# Shaping an antibody against the Pam3 plug protein gp18

The starting design is an antibody Fv that lays the third loop of its heavy chain (HC), CDR-H3, along a strand of its target, the cyanophage baseplate Pam3 plug gp18 domain-containing protein. CDR-H1 and the light chain (LC) add supporting contacts. The structures and binding outcomes here are all computational predictions, and none has been measured experimentally.

Target: MGISTIPLRAIASQSVNVILAGQPCTIDLRQRGGRQYLSLSLNGTPICQGVLLVNRSAIVRAAYTGFIGDIAVIDTQGDDAPEYTGWGTRWFLAFNDAV

Starting design: VH: QVQLQESGPGLVKPSETLSLTCTVSGGGSDVSKQDWGWIRQPPGKGLEWIGSIDKSGSTNYNPSLKSRVTISVDTSKNQFSLKMNSMTAADTAVYYCARLFNVQLKPDITGKNILVDYWGQGTLVTVSS VL: QSALTQPPSVSGAPGQRVAISCTGSSALIGPEYYVHWYQQLPRTAPKLLIYGNDQRLSGVPDRFSGSQSGTSASLVITGLQPEDEADYFCQSTDKNTGALVFGTGTKVTVL

A model of the two together, with the target as the first chain:
Amino acid sequence: MGISTIPLRAIASQSVNVILAGQPCTIDLRQRGGRQYLSLSLNGTPICQGVLLVNRSAIVRAAYTGFIGDIAVIDTQGDDAPEYTGWGTRWFLAFNDAV
Amino acid sequence: QVQLQESGPGLVKPSETLSLTCTVSGGGSDVSKQDWGWIRQPPGKGLEWIGSIDKSGSTNYNPSLKSRVTISVDTSKNQFSLKMNSMTAADTAVYYCARLFNVQLKPDITGKNILVDYWGQGTLVTVSS
Amino acid sequence: QSALTQPPSVSGAPGQRVAISCTGSSALIGPEYYVHWYQQLPRTAPKLLIYGNDQRLSGVPDRFSGSQSGTSASLVITGLQPEDEADYFCQSTDKNTGALVFGTGTKVTVL
């Protein structure tokens, strides 16, 4: 297993329904005040809501949620918070099933 | 992990009604929060979708079966069910209950793109006099 | 009334490459559709293998790959192994009716 990239478009708001380590998930990204916020649902149940995205910080902290793995933003060009125009080129949303 | 278990009679007489129940258990398995379906497979043959029920309670049925199919949910037992009237020998098949998931990978692709992410083990239903 | 057509069988020796086609009408396969693939081992229920044309589920070996072009989708198995002997089904959602439509199925035989 390992790290994989969740496919995103370079747009301000989006919702994706993906399967992460056998877990059917909805990831919702919203733009507010120039920043990106993430919400995650597993099997239709919210896991986290409105988490401000920053570089290389674990989003879910799986220890008390029952979610297998975790999600983090990776800035490939620096140490900055993601800007939506850079999704898929500079910033990537990564899933790690080994955490 | 979710688990799905079919239960019901293995033998049905022609013209009678088949009634199957799927018991949903395991983590993340609230029947009221997910989409469910029934799929059948005649012995040695392919897969045929029978129908679906979504988390809002809305049903969709295979047009060739629609007149004799009802799918319902029992939230108190965490189950969903299939009722099929007027059974014939052509309805002999393995019946699977299924959890459905609507996939969204690209924002510009709209509408439903449904998959089966988990299948029950299946139950053989034989229609014979 | 829509159908997804697959070859009835394909075969290969261990280590070889096999490909399974899945063809349908523009109501079933196209740029606005996802094709999903299921593996059914003998006397077992199907299980999801690949979804969204090319997304492998966790635990599925990378020798399995999927693609879609035009009104056709393909599942490719490279490095064929004896445990890959199974029936394989494609599946899509009919945009007009919302129906789940399964392919006719392909038996993969490992020689």

With each chain numbered sequentially, HC Phe101 rests against target Asn17, Val18, Ile19 and Pro24, while HC Asn102 and Gln104 make backbone hydrogen bonds to target Asn17. HC Arg99 reaches target Asn43, and LC Tyr51 meets target Ile19.

## CDR-H3 and CDR-H1

Q: What happens with valine in place of HC Pro107?

A: The modelled interaction gets weaker. Proline lies against target Arg9 and Ile11, and the valine design cannot be placed reliably. Proline's ring restricts the backbone, so it may hold the loop in shape.

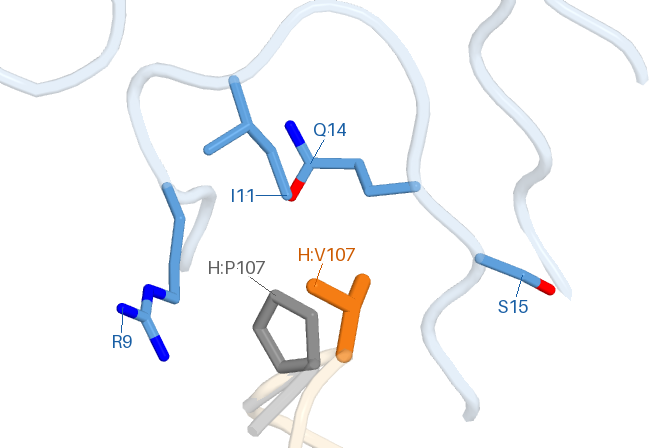
Valine (orange) in place of HC Pro107 (gray), near target Arg9 and Ile11 (blue). Here and below, any dashes link polar atoms that lie close in one sampled model; the description keeps to bonds found in a majority of the models.

Q: How about alanine in place of HC Gly28, with leucine in place of HC Phe101?

A: The pair is predicted to be deleterious. Gly28 only grazes target Asn43, whereas Phe101 covers the patch around target Ile19. Leucine may not match the ring's broad surface, but the new pose is uncertain and either mutation could be responsible.

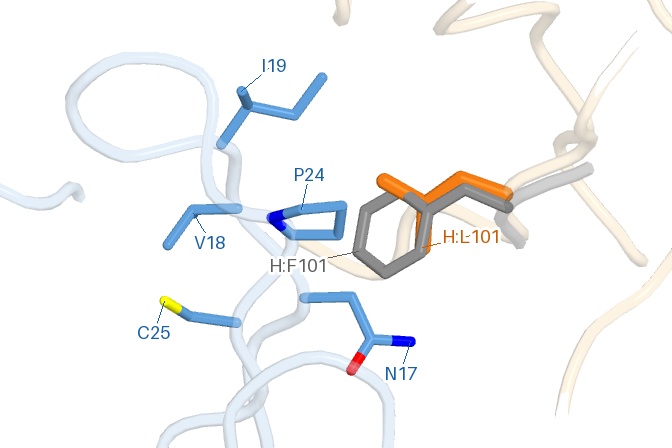
Leucine in place of HC Phe101, near target Asn17, Val18, Ile19 and Pro24.

Q: And leucine in place of HC Phe101 with asparagine in place of HC Arg99?

A: Again the modelled interaction weakens. Arginine touches target Pro24 and hydrogen-bonds to Asn43, a span probably too long for asparagine. No dependable pose emerges, and the loss of phenylalanine remains a suspect too.

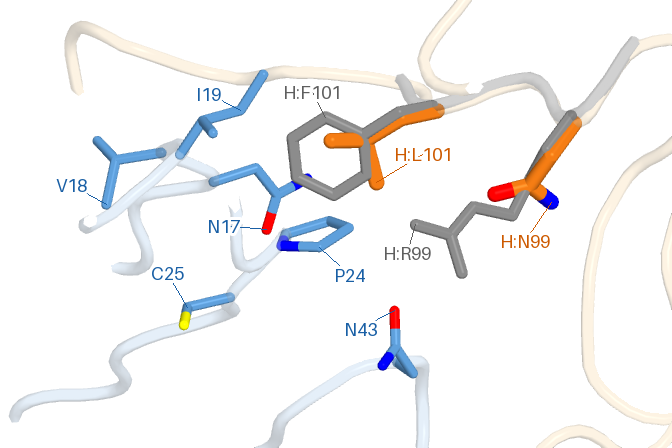
Leucine and asparagine in place of HC Phe101 and Arg99, overlaid on the earlier pose near target Ile19, Pro24 and Asn43.

Q: What follows from asparagine in place of HC Lys33 and tyrosine in place of HC Gln104?

A: Predicted binding gets weaker. Lys33 skims the target's Asn43 loop, while Gln104 pairs backbone to backbone with target Asn17. A bulky ring might disturb that pairing, though the new geometry is too uncertain to tell.

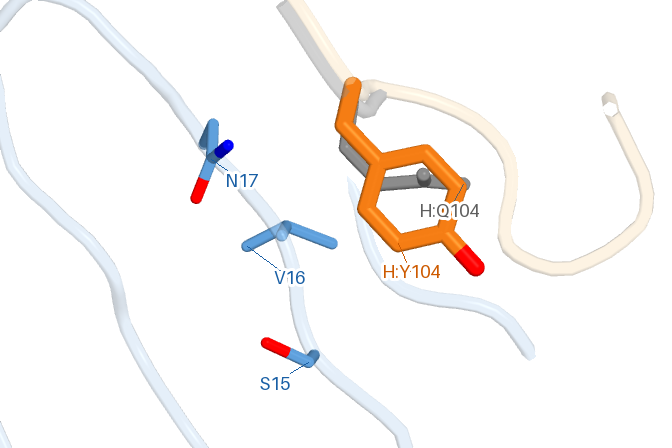
Tyrosine in place of HC Gln104, near target Ser15, Val16 and Asn17.

Q: What does threonine in place of HC Arg99 do alone?

A: It is predicted to be deleterious, leaving no well-defined pose. This isolates the arginine, and suggests that its long reach to target Pro24 and Asn43 matters.

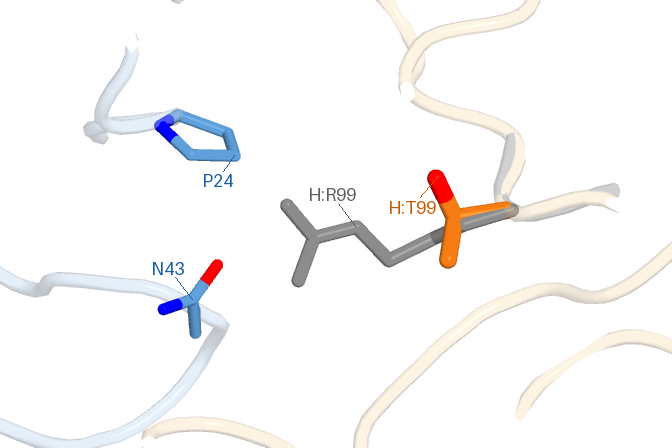
Threonine in place of HC Arg99, overlaid on the earlier pose near target Pro24 and Asn43.

Q: What about histidine in place of HC Val103?

A: The modelled interaction weakens. Valine hardly meets target Asn17 and the new placement is unclear, so contacts do not explain this result.

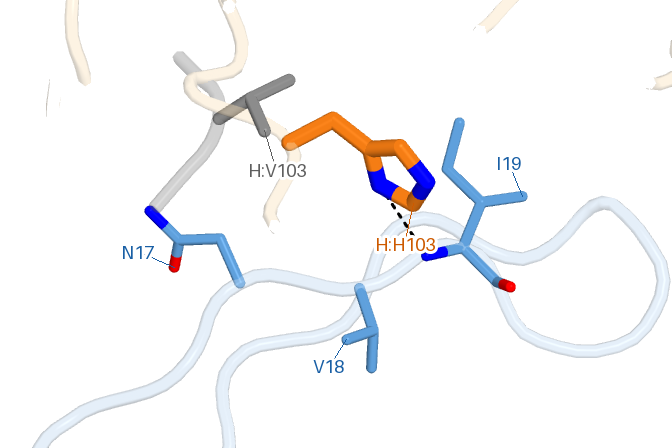
Histidine in place of HC Val103, near target Asn17, Val18 and Ile19.

Q: How does glutamate in place of HC Gln104 fare?

A: The mutation is predicted to be deleterious. Glutamine lies against target Asn17, and the glutamate design has no trustworthy pose. The two are nearly the same size, which points to the negative charge, costly to shield from water.

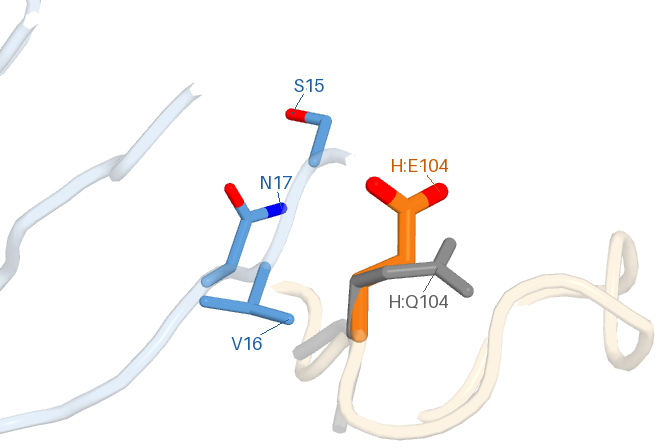
Glutamate in place of HC Gln104, near target Ser15, Val16 and Asn17.

Q: What comes of phenylalanine in place of HC Gly27 and threonine in place of HC Gly28?

A: Binding is expected to weaken. Both glycines merely brush target Asn43, and their replacements cannot be located with confidence. The loop may need glycine's small size or backbone freedom.

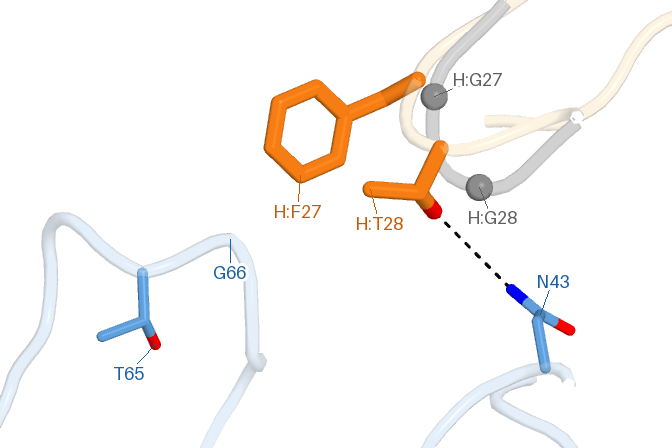
Phenylalanine and threonine in place of HC Gly27 and Gly28, near target Asn43, Thr65 and Gly66.

Q: And serine in place of HC Arg99 with threonine in place of HC Pro107?

A: Together they are predicted to be deleterious. The side chains meeting target Asn43 and Arg9 are both replaced, and the pose becomes doubtful, as it does with single mutations at these positions.

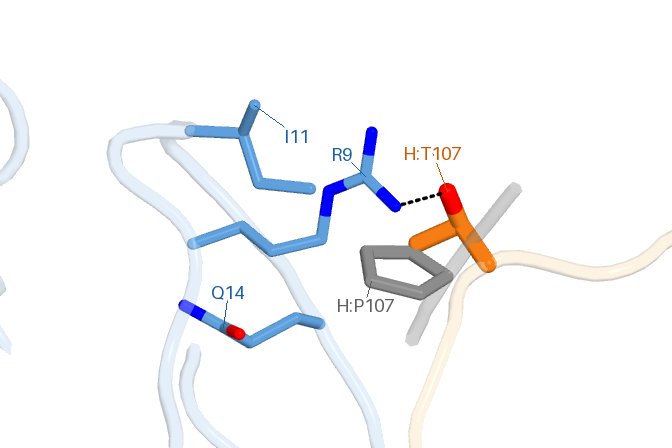
Threonine in place of HC Pro107, near target Arg9, Ile11 and Gln14.

Q: What happens with leucine in place of HC Gln34 and asparagine in place of HC Gln104?

A: The modelled interaction gets stronger, and this design becomes the running best. Leucine keeps the contact with target Asn43. Asparagine preserves the pairing with target Asn17 and adds a hydrogen bond to the backbone of Ser15. A shorter neutral amide may suit this strand, although neither mutation is tested alone.

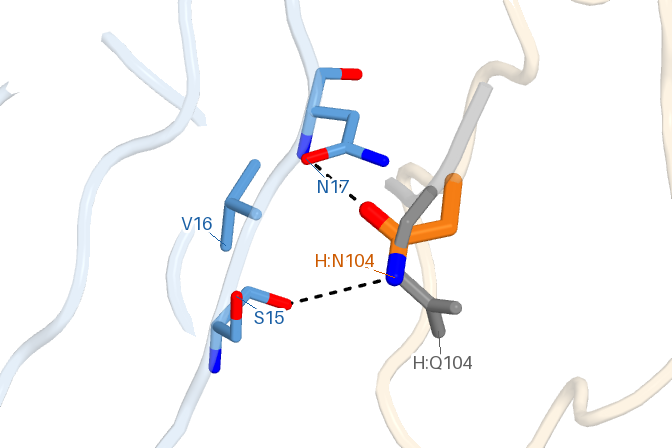
Asparagine in place of HC Gln104, near target Ser15, Val16 and Asn17.

## CDR-L2 and the neighbouring HC loops

Q: What about tyrosine in place of HC Lys33 and aspartate in place of LC Ser58?

A: This combination is predicted to be deleterious. In the running best, Lys33 touches target Gly44 and hydrogen-bonds to Thr45, while Ser58 meets target Ala21. Losing lysine's bond could be the cost, but there is no reliable pose to check.

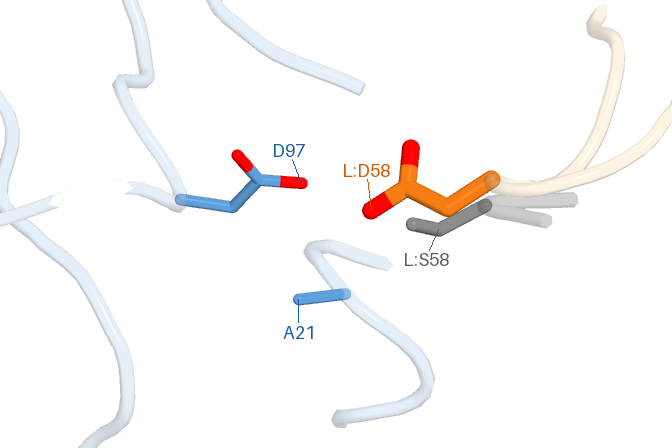
Aspartate in place of LC Ser58, near target Ala21 and Asp97.

Q: What does isoleucine in place of HC Asp117 do?

A: The modelled interaction gets much stronger, and the mutation joins the running best. Aspartate scarcely reaches target Ile19 and Pro24, whereas isoleucine settles against Pro24. Exchanging a charge for hydrocarbon probably suits this nonpolar surface.

The pose also shifts. HC Val2, Pro107 and Tyr118 gain contacts with target Asn43, Pro7 and Pro24, respectively. HC Asn104 and LC Tyr51 lose their hydrogen bonds to the target backbone at Ser15 and Ile19, so better packing seems to outweigh those bonds.

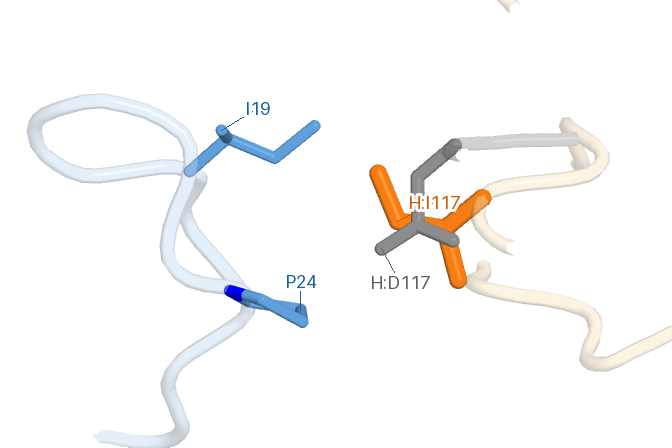
Isoleucine in place of HC Asp117, near target Ile19 and Pro24.

Q: How do isoleucine in place of HC Leu115 and glutamate in place of LC Ser58 fare?

A: They are predicted to be neutral and are not kept. HC position 115 still only grazes target Ile19, and glutamate meets target Ala21 as serine does. LC Leu57 gains contact with target Ile19, without evident net benefit.

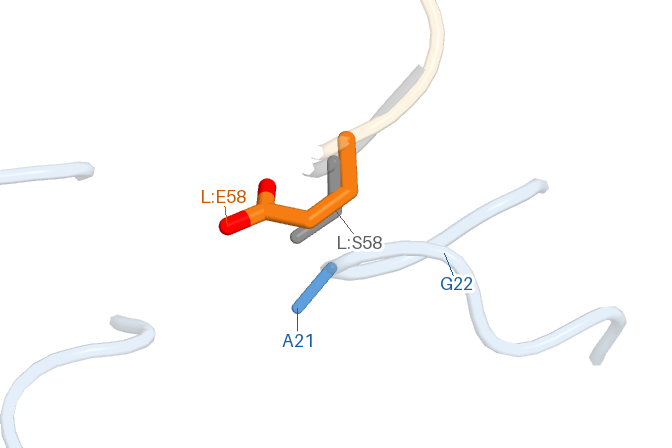
Glutamate in place of LC Ser58, near target Ala21 and Gly22.

Q: What follows from lysine in place of HC Pro107 and valine in place of LC Tyr51?

A: The modelled interaction gets weaker. Proline sits against target Pro7 and Leu8, but flexible lysine finds no lasting partner. Valine retains tyrosine's contact with target Ile19, making the lost proline the likelier cause.

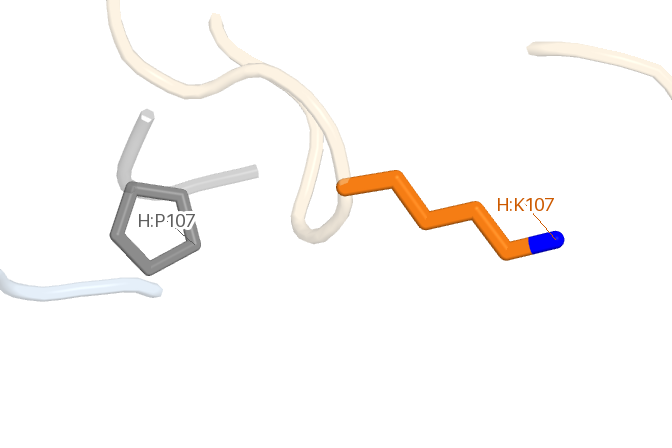
Lysine in place of HC Pro107, with the earlier binder overlaid on the new pose and no target residue close enough to draw.

Q: And glycine in place of HC Ser29 with methionine in place of LC Leu57?

A: The pair is predicted to be beneficial, and both are kept. Leucine only skims target Ile19 and Gly22, while methionine fits against Ile19. Glycine stays marginal beside target Asn43, and HC Val2 loses its contact there. Methionine's longer, flexible side chain may explain the gain, but glycine could contribute.

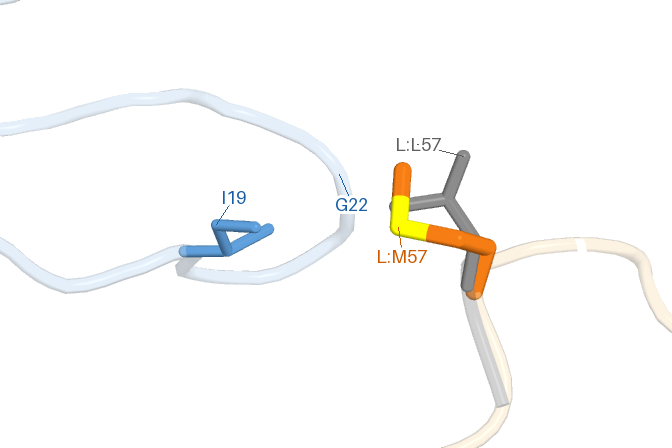
Methionine in place of LC Leu57, near target Ile19 and Gly22.

## The whole interface

The best design overall carries HC Gly29, Leu34, Asn104 and Ile117 with LC Met57. Its interface is confidently modelled, and its predicted interaction is far stronger than at the start.

Final design: VH: QVQLQESGPGLVKPSETLSLTCTVSGGGGDVSKLDWGWIRQPPGKGLEWIGSIDKSGSTNYNPSLKSRVTISVDTSKNQFSLKMNSMTAADTAVYYCARLFNVNLKPDITGKNILVIYWGQGTLVTVSS VL: QSALTQPPSVSGAPGQRVAISCTGSSALIGPEYYVHWYQQLPRTAPKLLIYGNDQRMSGVPDRFSGSQSGTSASLVITGLQPEDEADYFCQSTDKNTGALVFGTGTKVTVL

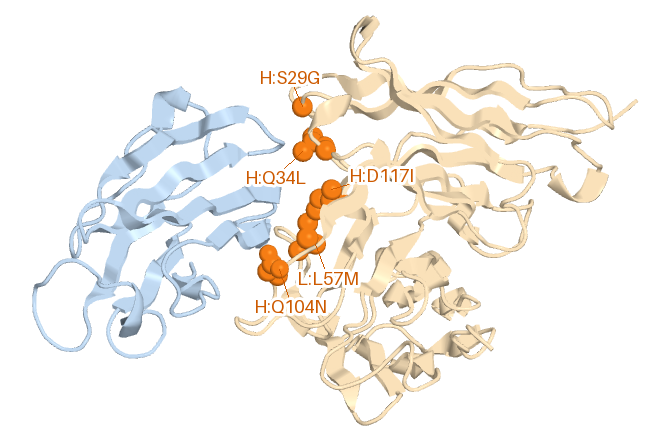
The final complex, with the target pale blue, the binder pale orange and the mutated side chains as orange spheres.

The predictions favor nonpolar cover for target Ile19 and Pro24, supplied by aromatic HC Phe101 and Tyr118, aliphatic HC Leu115 and Ile117, and LC Tyr51 and Met57. They also favor backbone pairing with target Asn17, with a small neutral amide at HC 104. On the flanks, they favor rigid HC Pro107 against target Pro7 to Arg9, and the long hydrogen-bond donor HC Arg99 at target Asn43, alongside HC Leu34.

The predictions disfavor shortening HC Arg99, replacing HC Pro107, and placing histidine at HC 103 or an acid at HC 104 or 117. Paired mutations also argue, less firmly, against shrinking HC Phe101, replacing HC Lys33, or enlarging HC Gly27 and Gly28.